# Binder variants against an ABM domain-containing protein

Target, an ABM domain-containing protein: MTKKLYARMMKASCPIDTESMAKMLPVLQHETIPHAMSDKGVRQVFFFVDRQDNTVFSITMYDTEEDLHNAMREAKSEYRFESLAKLGCTALDAREFEVVAGAVAPDAPEVDFAKLIPIEKD

Starting minibinder: SKEAIKKAIKKLEKAYGIVFKAALKVAEDWREAKYKGESEEIQNALKNTLEYLNKVMQYMNSVHAALKALL

Predicted starting complex, target first:
């Protein structure tokens, strides 16, 4: 039986100047991403910044369509959007996808995504 | 008191989350209307609704910043 993956995309307008990014990235790393990773069936979470358009774009991948829908309907979703109040974001788009194809290079190096996100010192 | 201010901040953050979710649903409806080729009148109504909800969120962000400054 072939198992399908599902994805949700969210796009938001956010301040992304240097000072705003310094505030946003710790919130993503310490609050938003860990909360999203606690969802049933979540596989991966990526956040992207488009500096030319002052937008943040996220993709979250889930094992099943039900897992995706449950994650988006519950109070957990409110918590993530509450975190966006700290960042000044406004909503632009959201979409749901069925993942129909993809590949990972056989020898792709592992990337520590926590180290990609700049964190302000204590 | 600072406790009352902290409570107000929490309620505002929750209200913001509710408005943000509603705005995402409107954005989705606008995308579907474009895909289905709905009339431009319908597409513009959805676009304008999203713009109003985002303005509400911008005001909420300003109030949020003002409240945090009191701590």
């Amino acid at each position: 039986m072939t198992k399908k993956l599902y994805a949700r995309m969210m796009k938001a307008s956010c301040p992304i100047d240097t000072e705003s990014m310094a505030k946003m990235l710790p919130v993503l790393q310490h609050e938003t991403i860990p909360h999203a990773m606690s969802d049933k069936g979540v596989r991966q979470v990526f956040f992207f910044v488009d500096r030319q358009d002052n937008t943040v774009f996220s993709i979250t991948m889930y094992d099943t369509e039900e897992d995706l829908h449950n994650a988006m309907r519950e109070a957990k979703s409110e918590y993530r959007f509450e975190s966006l109040a700290k960042l000044g974001c406004t909503a632009l788009d959201a979409r749901e996808f069925e993942v129909v194809a993809g590949a990972v290079a056989p020898d792709a190096p592992e990337v520590d995504f926590a180290k990609l996100i700049p964190i302000e010192k204590d | 008191s600072k406790e009352a201010i902290k409570k107000a901040i929490k309620k505002l953050e929750k209200a913001y989350g509710i408005v943000f979710k509603a705005a995402l649903k409107v954005a989705e409806d606008w995308r579907e209307a474009k895909y289905k080729g709905e009339s431009e009148e319908i597409q513009n109504a959805l676009k304008n609704t999203l713009e109003y909800l985002n303005k509400v969120m911008q005001y909420m962000n300003s109030v949020h910043a003002a409240l945090k400054a009191l701590l």

All structures and binding outcomes described here are computed predictions, not measurements.

## Step 1: A27R

Benchmarked against the starting design, which is the initial reference, the A27R variant ranks lower for predicted binding. Ala27, on the binder's first helix, rests against target Asp93. Arginine could in principle pair with that carboxylate, but the variant cannot be placed reliably on the target, suggesting that a long side chain fits poorly here.

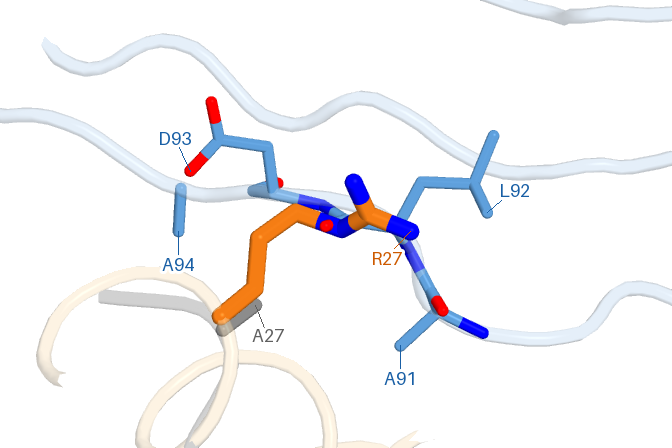
A27R overlaid on the reference pose near target Ala91, Leu92, Asp93 and Ala94, with the old side chain gray, the new one orange and target residues blue. Each close-up shows one of several predicted models, with close polar atoms joined by dashes; the text counts only contacts that most of the models share.

## Step 2: A27R and E28P

Per the model, A27R with E28P probably lowers affinity for the target. In the reference, binder Ala27 meets target Asp93, while binder Glu28 only grazes target Ala94. The variant's binding geometry is uncertain. Proline lacks an amide hydrogen and may disturb the first helix, but A27R is already unfavorable alone, so the proline's share is unclear.

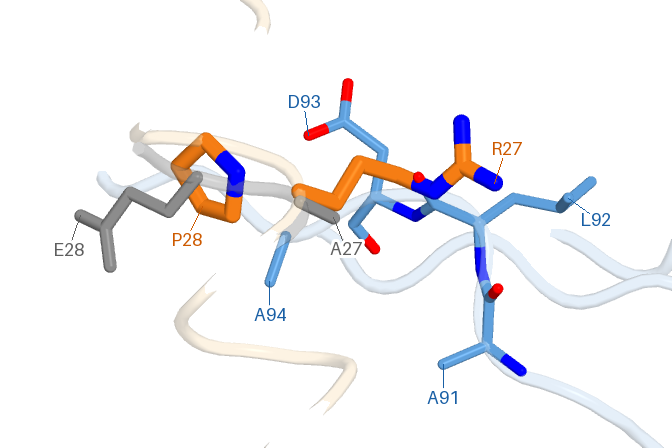
A27R and E28P overlaid on the reference pose, beside target Ala91 to Ala94.

## Step 3: K14Y

The expectation is that K14Y weakens binding. Lys14, on the binder's first helix, lies against target Glu82, and no dependable arrangement emerges for the tyrosine variant. A flexible, positively charged side chain plausibly suits this acidic neighbor better than a neutral ring does.

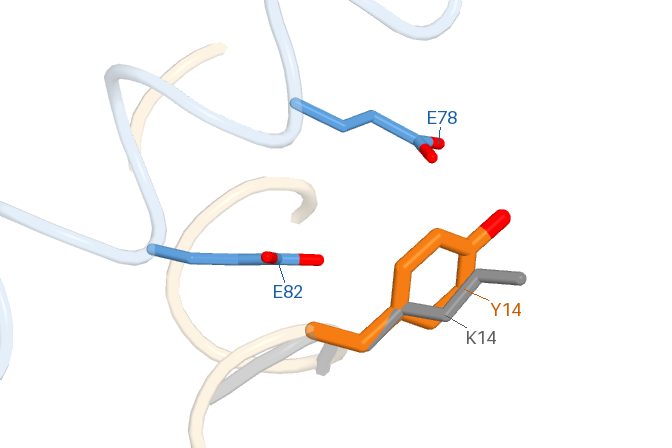
K14Y overlaid on the reference pose, with target Glu78 and Glu82.

## Step 4: I18K

On the computed evidence, I18K is a gain for binding. Ile18, on the binder's first helix, scarcely reaches target Glu78, whereas lysine settles against it. Replacing a hydrophobic group with a positive one beside an acidic helix probably improves the electrostatic match, although no salt bridge is modelled. The gain comes despite a lost contact between binder Ala27 and target Asp93. The I18K variant becomes the reference.

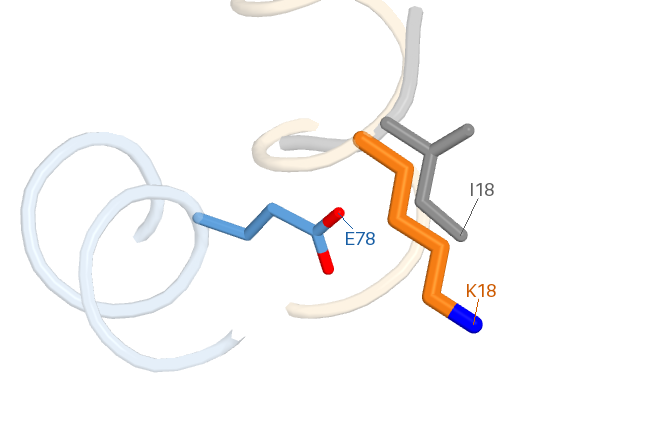
I18K beside target Glu78.

## Step 5: G17N and F20M

Compared with the reference, the variant carrying G17N and F20M ranks far lower for predicted binding. On the binder's first helix, Gly17 lightly touches target Glu78, Phe81 and Glu82, and binder Phe20 occupies a largely hydrophobic patch that includes target Met10, Phe81, Leu84 and Ala91. The new contacts cannot be assigned with confidence. Asparagine may crowd the target helix, or methionine may fill the patch less well than a ring, but the two effects are not separated.

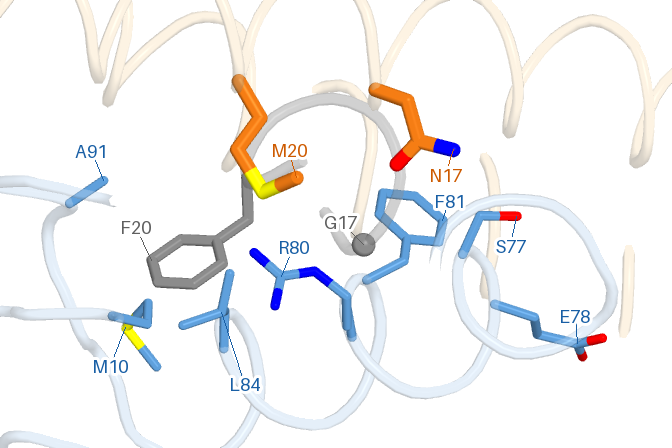
G17N and F20M among target Met10, Glu78, Phe81, Leu84 and Ala91.

## Step 6: K21N and A23N

According to the model, K21N with A23N probably lowers affinity sharply. Binder Lys21, on the first helix, hydrogen-bonds to target Ser77 and the Met72 backbone while lying along Glu78 and Phe81. Binder Ala23 makes only marginal contact with target Ala91. The variant has no well-defined placement. Asparagine is likely too short to reproduce the lysine's bonds, though its weak helix-forming tendency could matter at either position.

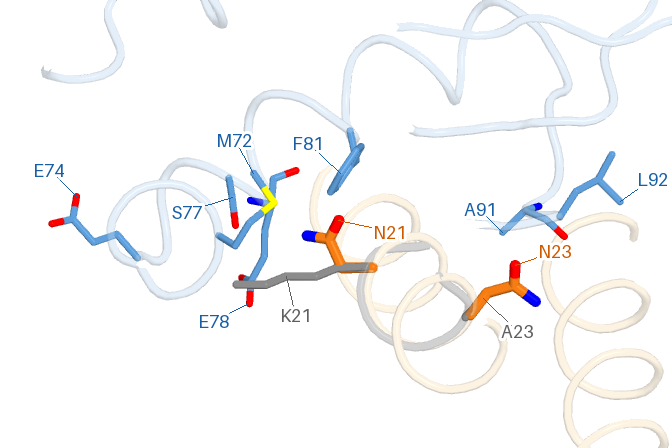
K21N and A23N overlaid on the reference pose, near target Met72, Ser77, Glu78, Phe81 and Ala91.

## Step 7: M57R

M57R is expected to weaken binding greatly. Met57, on the binder's second helix, sits against Thr90 in a target strand. With arginine, the model finds no convincing complex. One possible reason is that the large, charged guanidinium group is hard to accommodate against this uncharged stretch of strand.

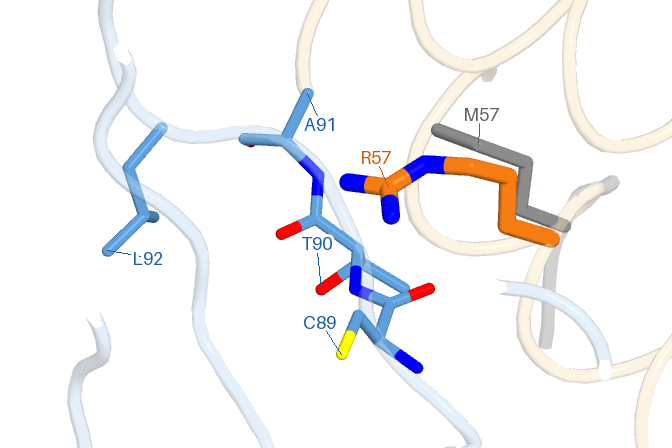
M57R overlaid on the reference pose, alongside target Cys89 to Leu92.

## Step 8: L24W

As modelled, L24W is a loss for binding. Leu24, on the binder's first helix, nestles among target Met10, Phe81, Ala91 and Ala94. Tryptophan preserves the hydrophobic character, yet its position on the target is unresolved. The indole is probably too bulky for a space that leucine already fits.

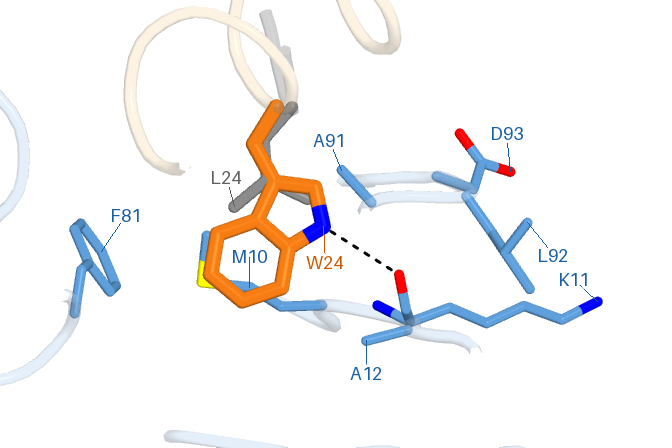
L24W with target Met10, Ala12, Phe81 and Ala91.

## Step 9: R31W

Against the reference, the R31W variant ranks far lower for predicted binding. Arg31, on the binder's first helix, forms a salt bridge with target Asp93 and a hydrogen bond to the Ala94 backbone, while touching the target's similarly charged Arg95. The tryptophan variant yields no trustworthy geometry. Its large, mostly nonpolar ring would remove the repulsion but presumably cannot replace the polar interactions.

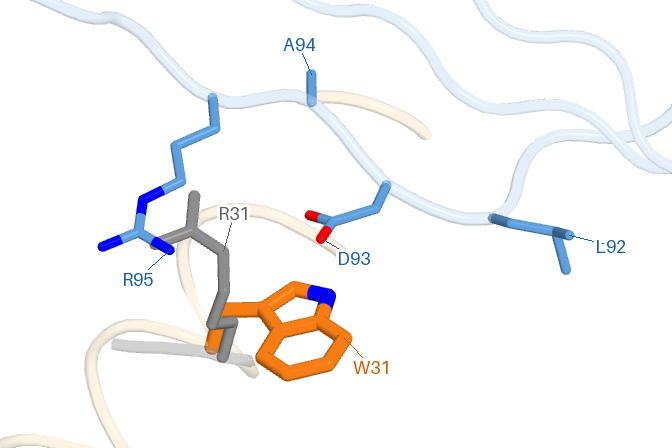
R31W overlaid on the reference pose, next to target Leu92 to Arg95.

## Step 10: K14Y

Per the model, K14Y, now in the I18K background, probably lowers affinity. Binder Lys14 still contacts target Glu82 in the reference, and the variant again lacks a reliable placement. The added lysine at binder position 18 apparently does not compensate for the change, consistent with step 3.

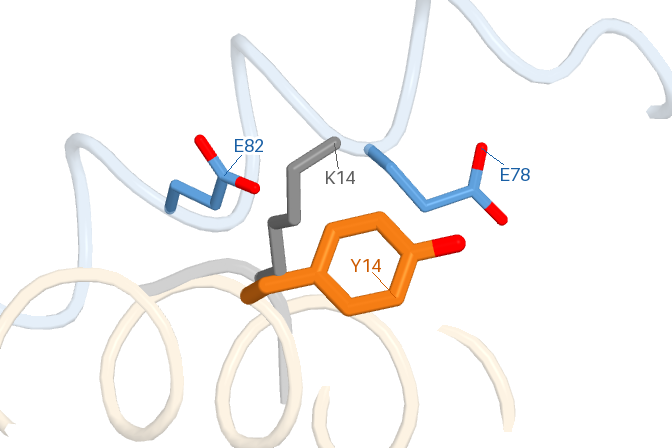
K14Y near target Glu78 and Glu82.

## Step 11: R31H

The prediction is that R31H strengthens binding. Binder His31 hydrogen-bonds to target Asp93 and stays against Arg95, giving up the arginine's salt bridge and its bond to the target Ala94 backbone. A compact, largely neutral imidazole probably keeps a polar link while relieving charge repulsion, which would explain the contrast with tryptophan.

Elsewhere, binder Lys21 and Leu24 gain contact with target Met72, Lys21 bonds to the target Glu74 backbone, and binder Asn54 loses contact with target Thr90. R31H joins I18K in the reference.

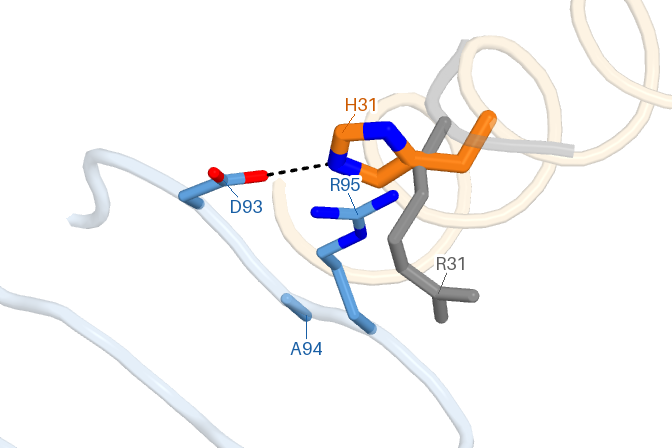
R31H with target Asp93, Ala94 and Arg95, the previous binder overlaid on the new pose.

## Step 12: E28Y and H31W

On the computed evidence, E28Y with H31W is a large loss for binding. In the reference, binder Glu28 now forms a salt bridge with target Arg8 and contacts Ala94 and the like-charged Glu96, while binder His31 bonds to target Asp93. The variant's interface is indeterminate, but both polar links are probably compromised. Tryptophan at position 31 is already strongly disfavored in step 9, so the effect of E28Y alone is unknown.

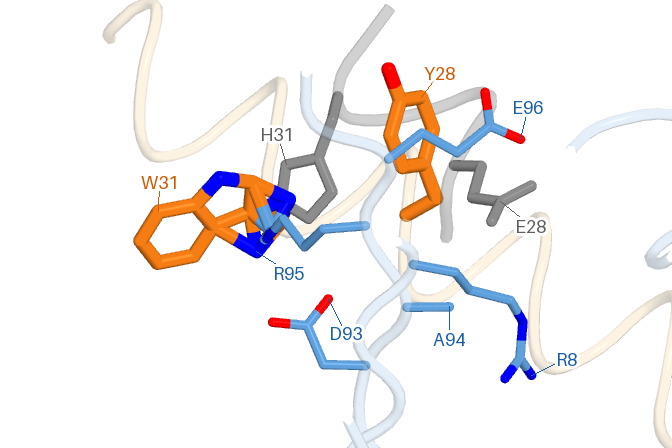
E28Y and H31W facing target Arg8 and Asp93 to Glu96.

## Step 13: F20I

Benchmarked against the reference, the F20I variant ranks far lower for predicted binding. Binder Phe20 spans target Met10, Ala12, Phe81, Leu84 and Cys89 to Ala91, bridging strand and helix. No secure binding mode is found with isoleucine, whose short, β-branched side chain probably cannot cover the same surface.

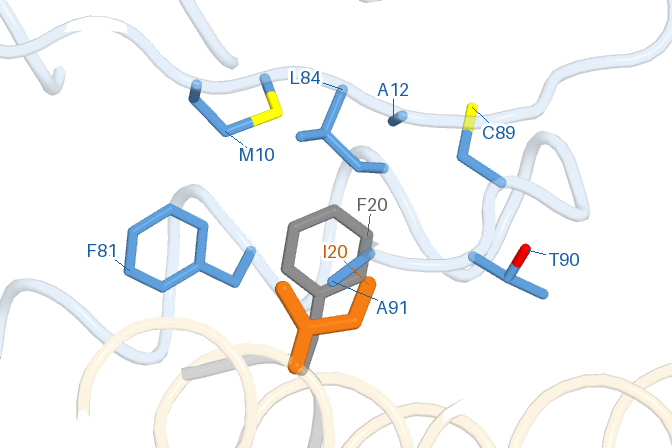
F20I overlaid on the reference pose, among target Met10, Ala12, Phe81, Leu84 and Cys89 to Ala91.

## Step 14: M57Q

According to the model, M57Q probably boosts affinity. Binder Gln57 retains methionine's contacts with target Thr90 and Ala91 and adds a hydrogen bond to the Ala91 backbone. A neutral amide of similar length seems to suit this strand in a way that the longer, charged arginine does not.

The variant advances even though binder Asn54 and Asn61 lose their bonds to the target backbone at Ala91 and Gly88, respectively, and binder Ala27 parts from target Ala94. M57Q is carried forward.

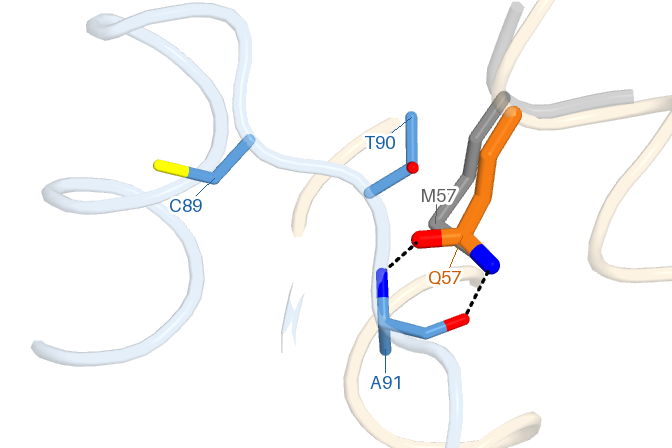
M57Q against target Cys89, Thr90 and Ala91.

## Step 15: N54F

The expectation is that N54F weakens binding severely. Asn54, on the binder's second helix, only brushes target Ala91 and Leu92. Phenylalanine makes fuller contact, with target Thr90 and Leu92, while binder Phe20 loses touch with target Ala12. These contacts do not readily explain so large a drop. The ring may cover backbone polar groups without offering them a partner.

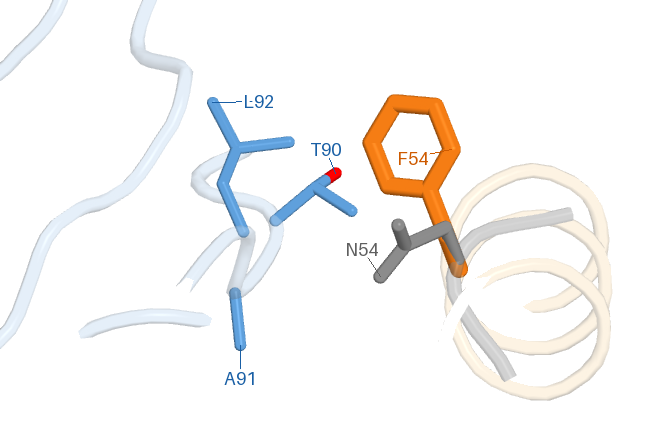
N54F beside target Thr90, Ala91 and Leu92.

## Step 16: F20W

As modelled, F20W is a loss for binding. Binder Trp20 keeps all of phenylalanine's neighbors, reaches target Ala85 and hydrogen-bonds to the Cys89 backbone. Binder Lys18 exchanges simple contact with target Glu78 for a salt bridge, and binder Asn61 regains its bond to target Gly88. This apparently richer interface does not account for the result, although the larger ring may fit with some strain.

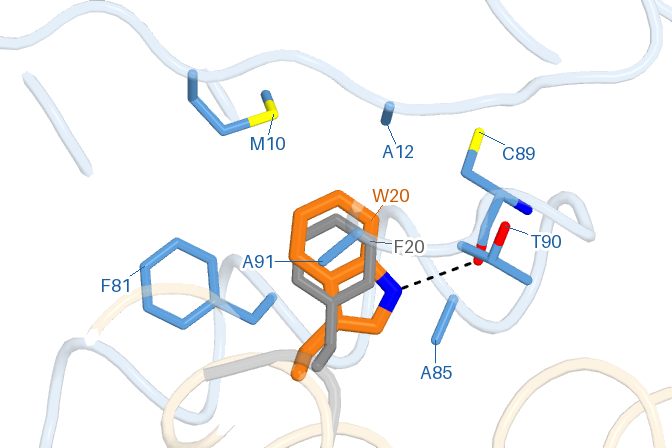
F20W surrounded by target Met10, Ala12, Phe81, Ala85 and Cys89 to Ala91.

## Step 17: Y16M and N54Q

Relative to the reference, the variant with Y16M and N54Q ranks higher for predicted binding. On the binder's first helix, Met16 keeps tyrosine's contact with target Ala85 but forfeits its hydrogen bond to the Cys89 backbone. Binder Gln54 lies against target Thr90 and Leu92 and bonds to the Leu92 backbone, where asparagine hardly reaches. Binder Phe20 also gains contact with target Ala85, and binder Asn61 bonds to the target Gly88 backbone.

Glutamine's extra methylene plausibly brings its amide within range of the strand, offering a bond that phenylalanine cannot. Neither change is tested alone, so the gain belongs to the pair, and both enter the reference.

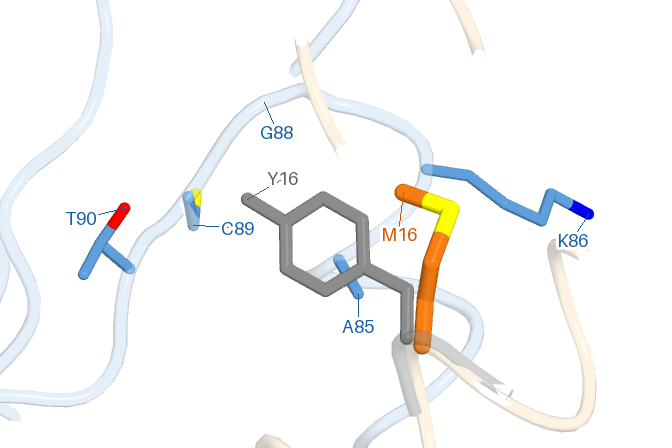
Y16M near target Ala85, Lys86, Gly88, Cys89 and Thr90.

## Step 18: F20P

Per the model, F20P probably lowers affinity drastically. Of the broad patch covered by binder Phe20, proline reaches only target Phe81 and Ala85. Binder Lys21 loses its interactions with target Met72 and its bond to Ser77, and binder Lys34 comes close to the like charge of target Arg95. Removing the aromatic ring likely leaves the patch underfilled, and proline may also distort the first helix.

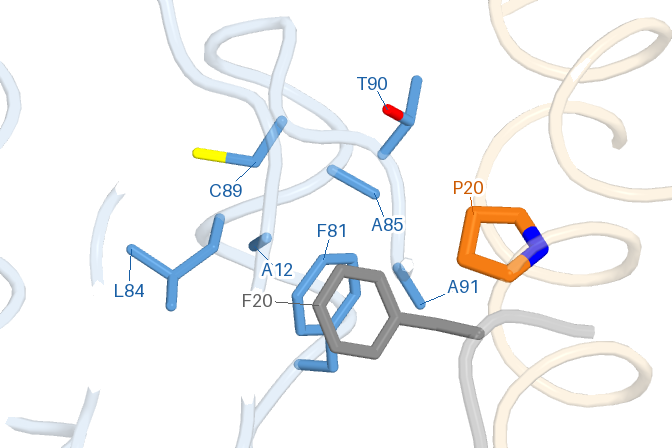
F20P with target Ala12, Phe81, Leu84, Ala85 and Cys89 to Ala91.

## Step 19: F20Y

F20Y is expected to leave binding essentially unchanged. Binder Tyr20 keeps contact with target Phe81, Leu84, Ala85 and Cys89 to Ala91, but not Met10 or Ala12. Binder Lys18 shifts from resting against target Glu78 to forming a salt bridge with it. The shared six-membered ring appears to supply most of what this site needs, with no net benefit from the hydroxyl. The reference retains Phe20.

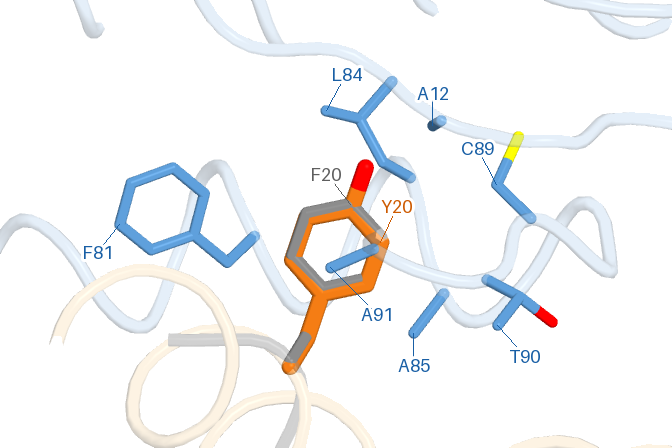
F20Y among target Ala12, Phe81, Leu84, Ala85 and Cys89 to Ala91.

## Final design

The best design overall is that of step 17, carrying Y16M, I18K, R31H, N54Q and M57Q. It ranks far above the starting design for predicted binding, and its interface is modelled with confidence.

Final sequence: SKEAIKKAIKKLEKAMGKVFKAALKVAEDWHEAKYKGESEEIQNALKNTLEYLQKVQQYMNSVHAALKALL

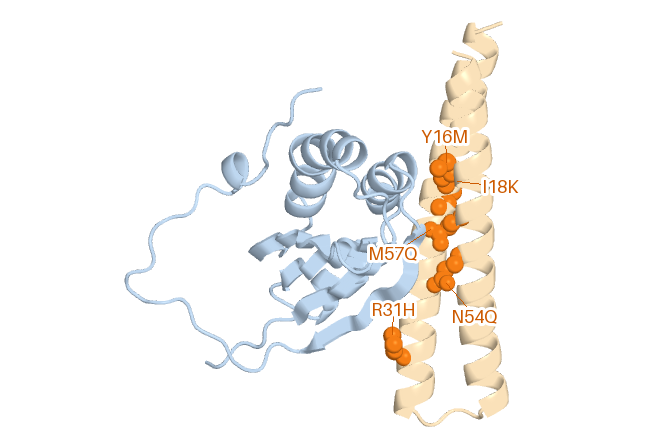
The whole final complex, with the target pale blue, the binder pale orange and side chains that differ from the start as orange spheres.

## What the predictions favor

The predictions favor a hydrophobic center on the binder's first helix, matched in size to the surface around target Met10, Phe81 and Ala91. Binder position 20 does best with phenylalanine or tyrosine, and position 24 prefers leucine to tryptophan. Methionine at position 16 is compatible with the adjoining target Ala85, at least together with binder Gln54.

Around this center, polar side chains are preferred. Binder Lys14 and Lys18 suit the acidic target helix bearing Glu78 and Glu82, and histidine at position 31 bonds to target Asp93 without setting a full positive charge beside Arg95. Binder Lys21, which bonds to target Ser77 and nearby backbone, and binder Glu28, which pairs with target Arg8, appear worth keeping, though neither is varied alone. On the second helix, the predictions favor glutamines at positions 54 and 57, whose neutral amides reach the target backbone at Leu92 and Ala91, respectively.

The changes to avoid, on these predictions, are isoleucine, proline or, less severely, tryptophan at binder position 20, arginine at 27 or 57, and bulky aromatic rings at 14, 24, 31 or 54. Added contact alone does not ensure better predicted binding: size and polarity both need to match the local target surface.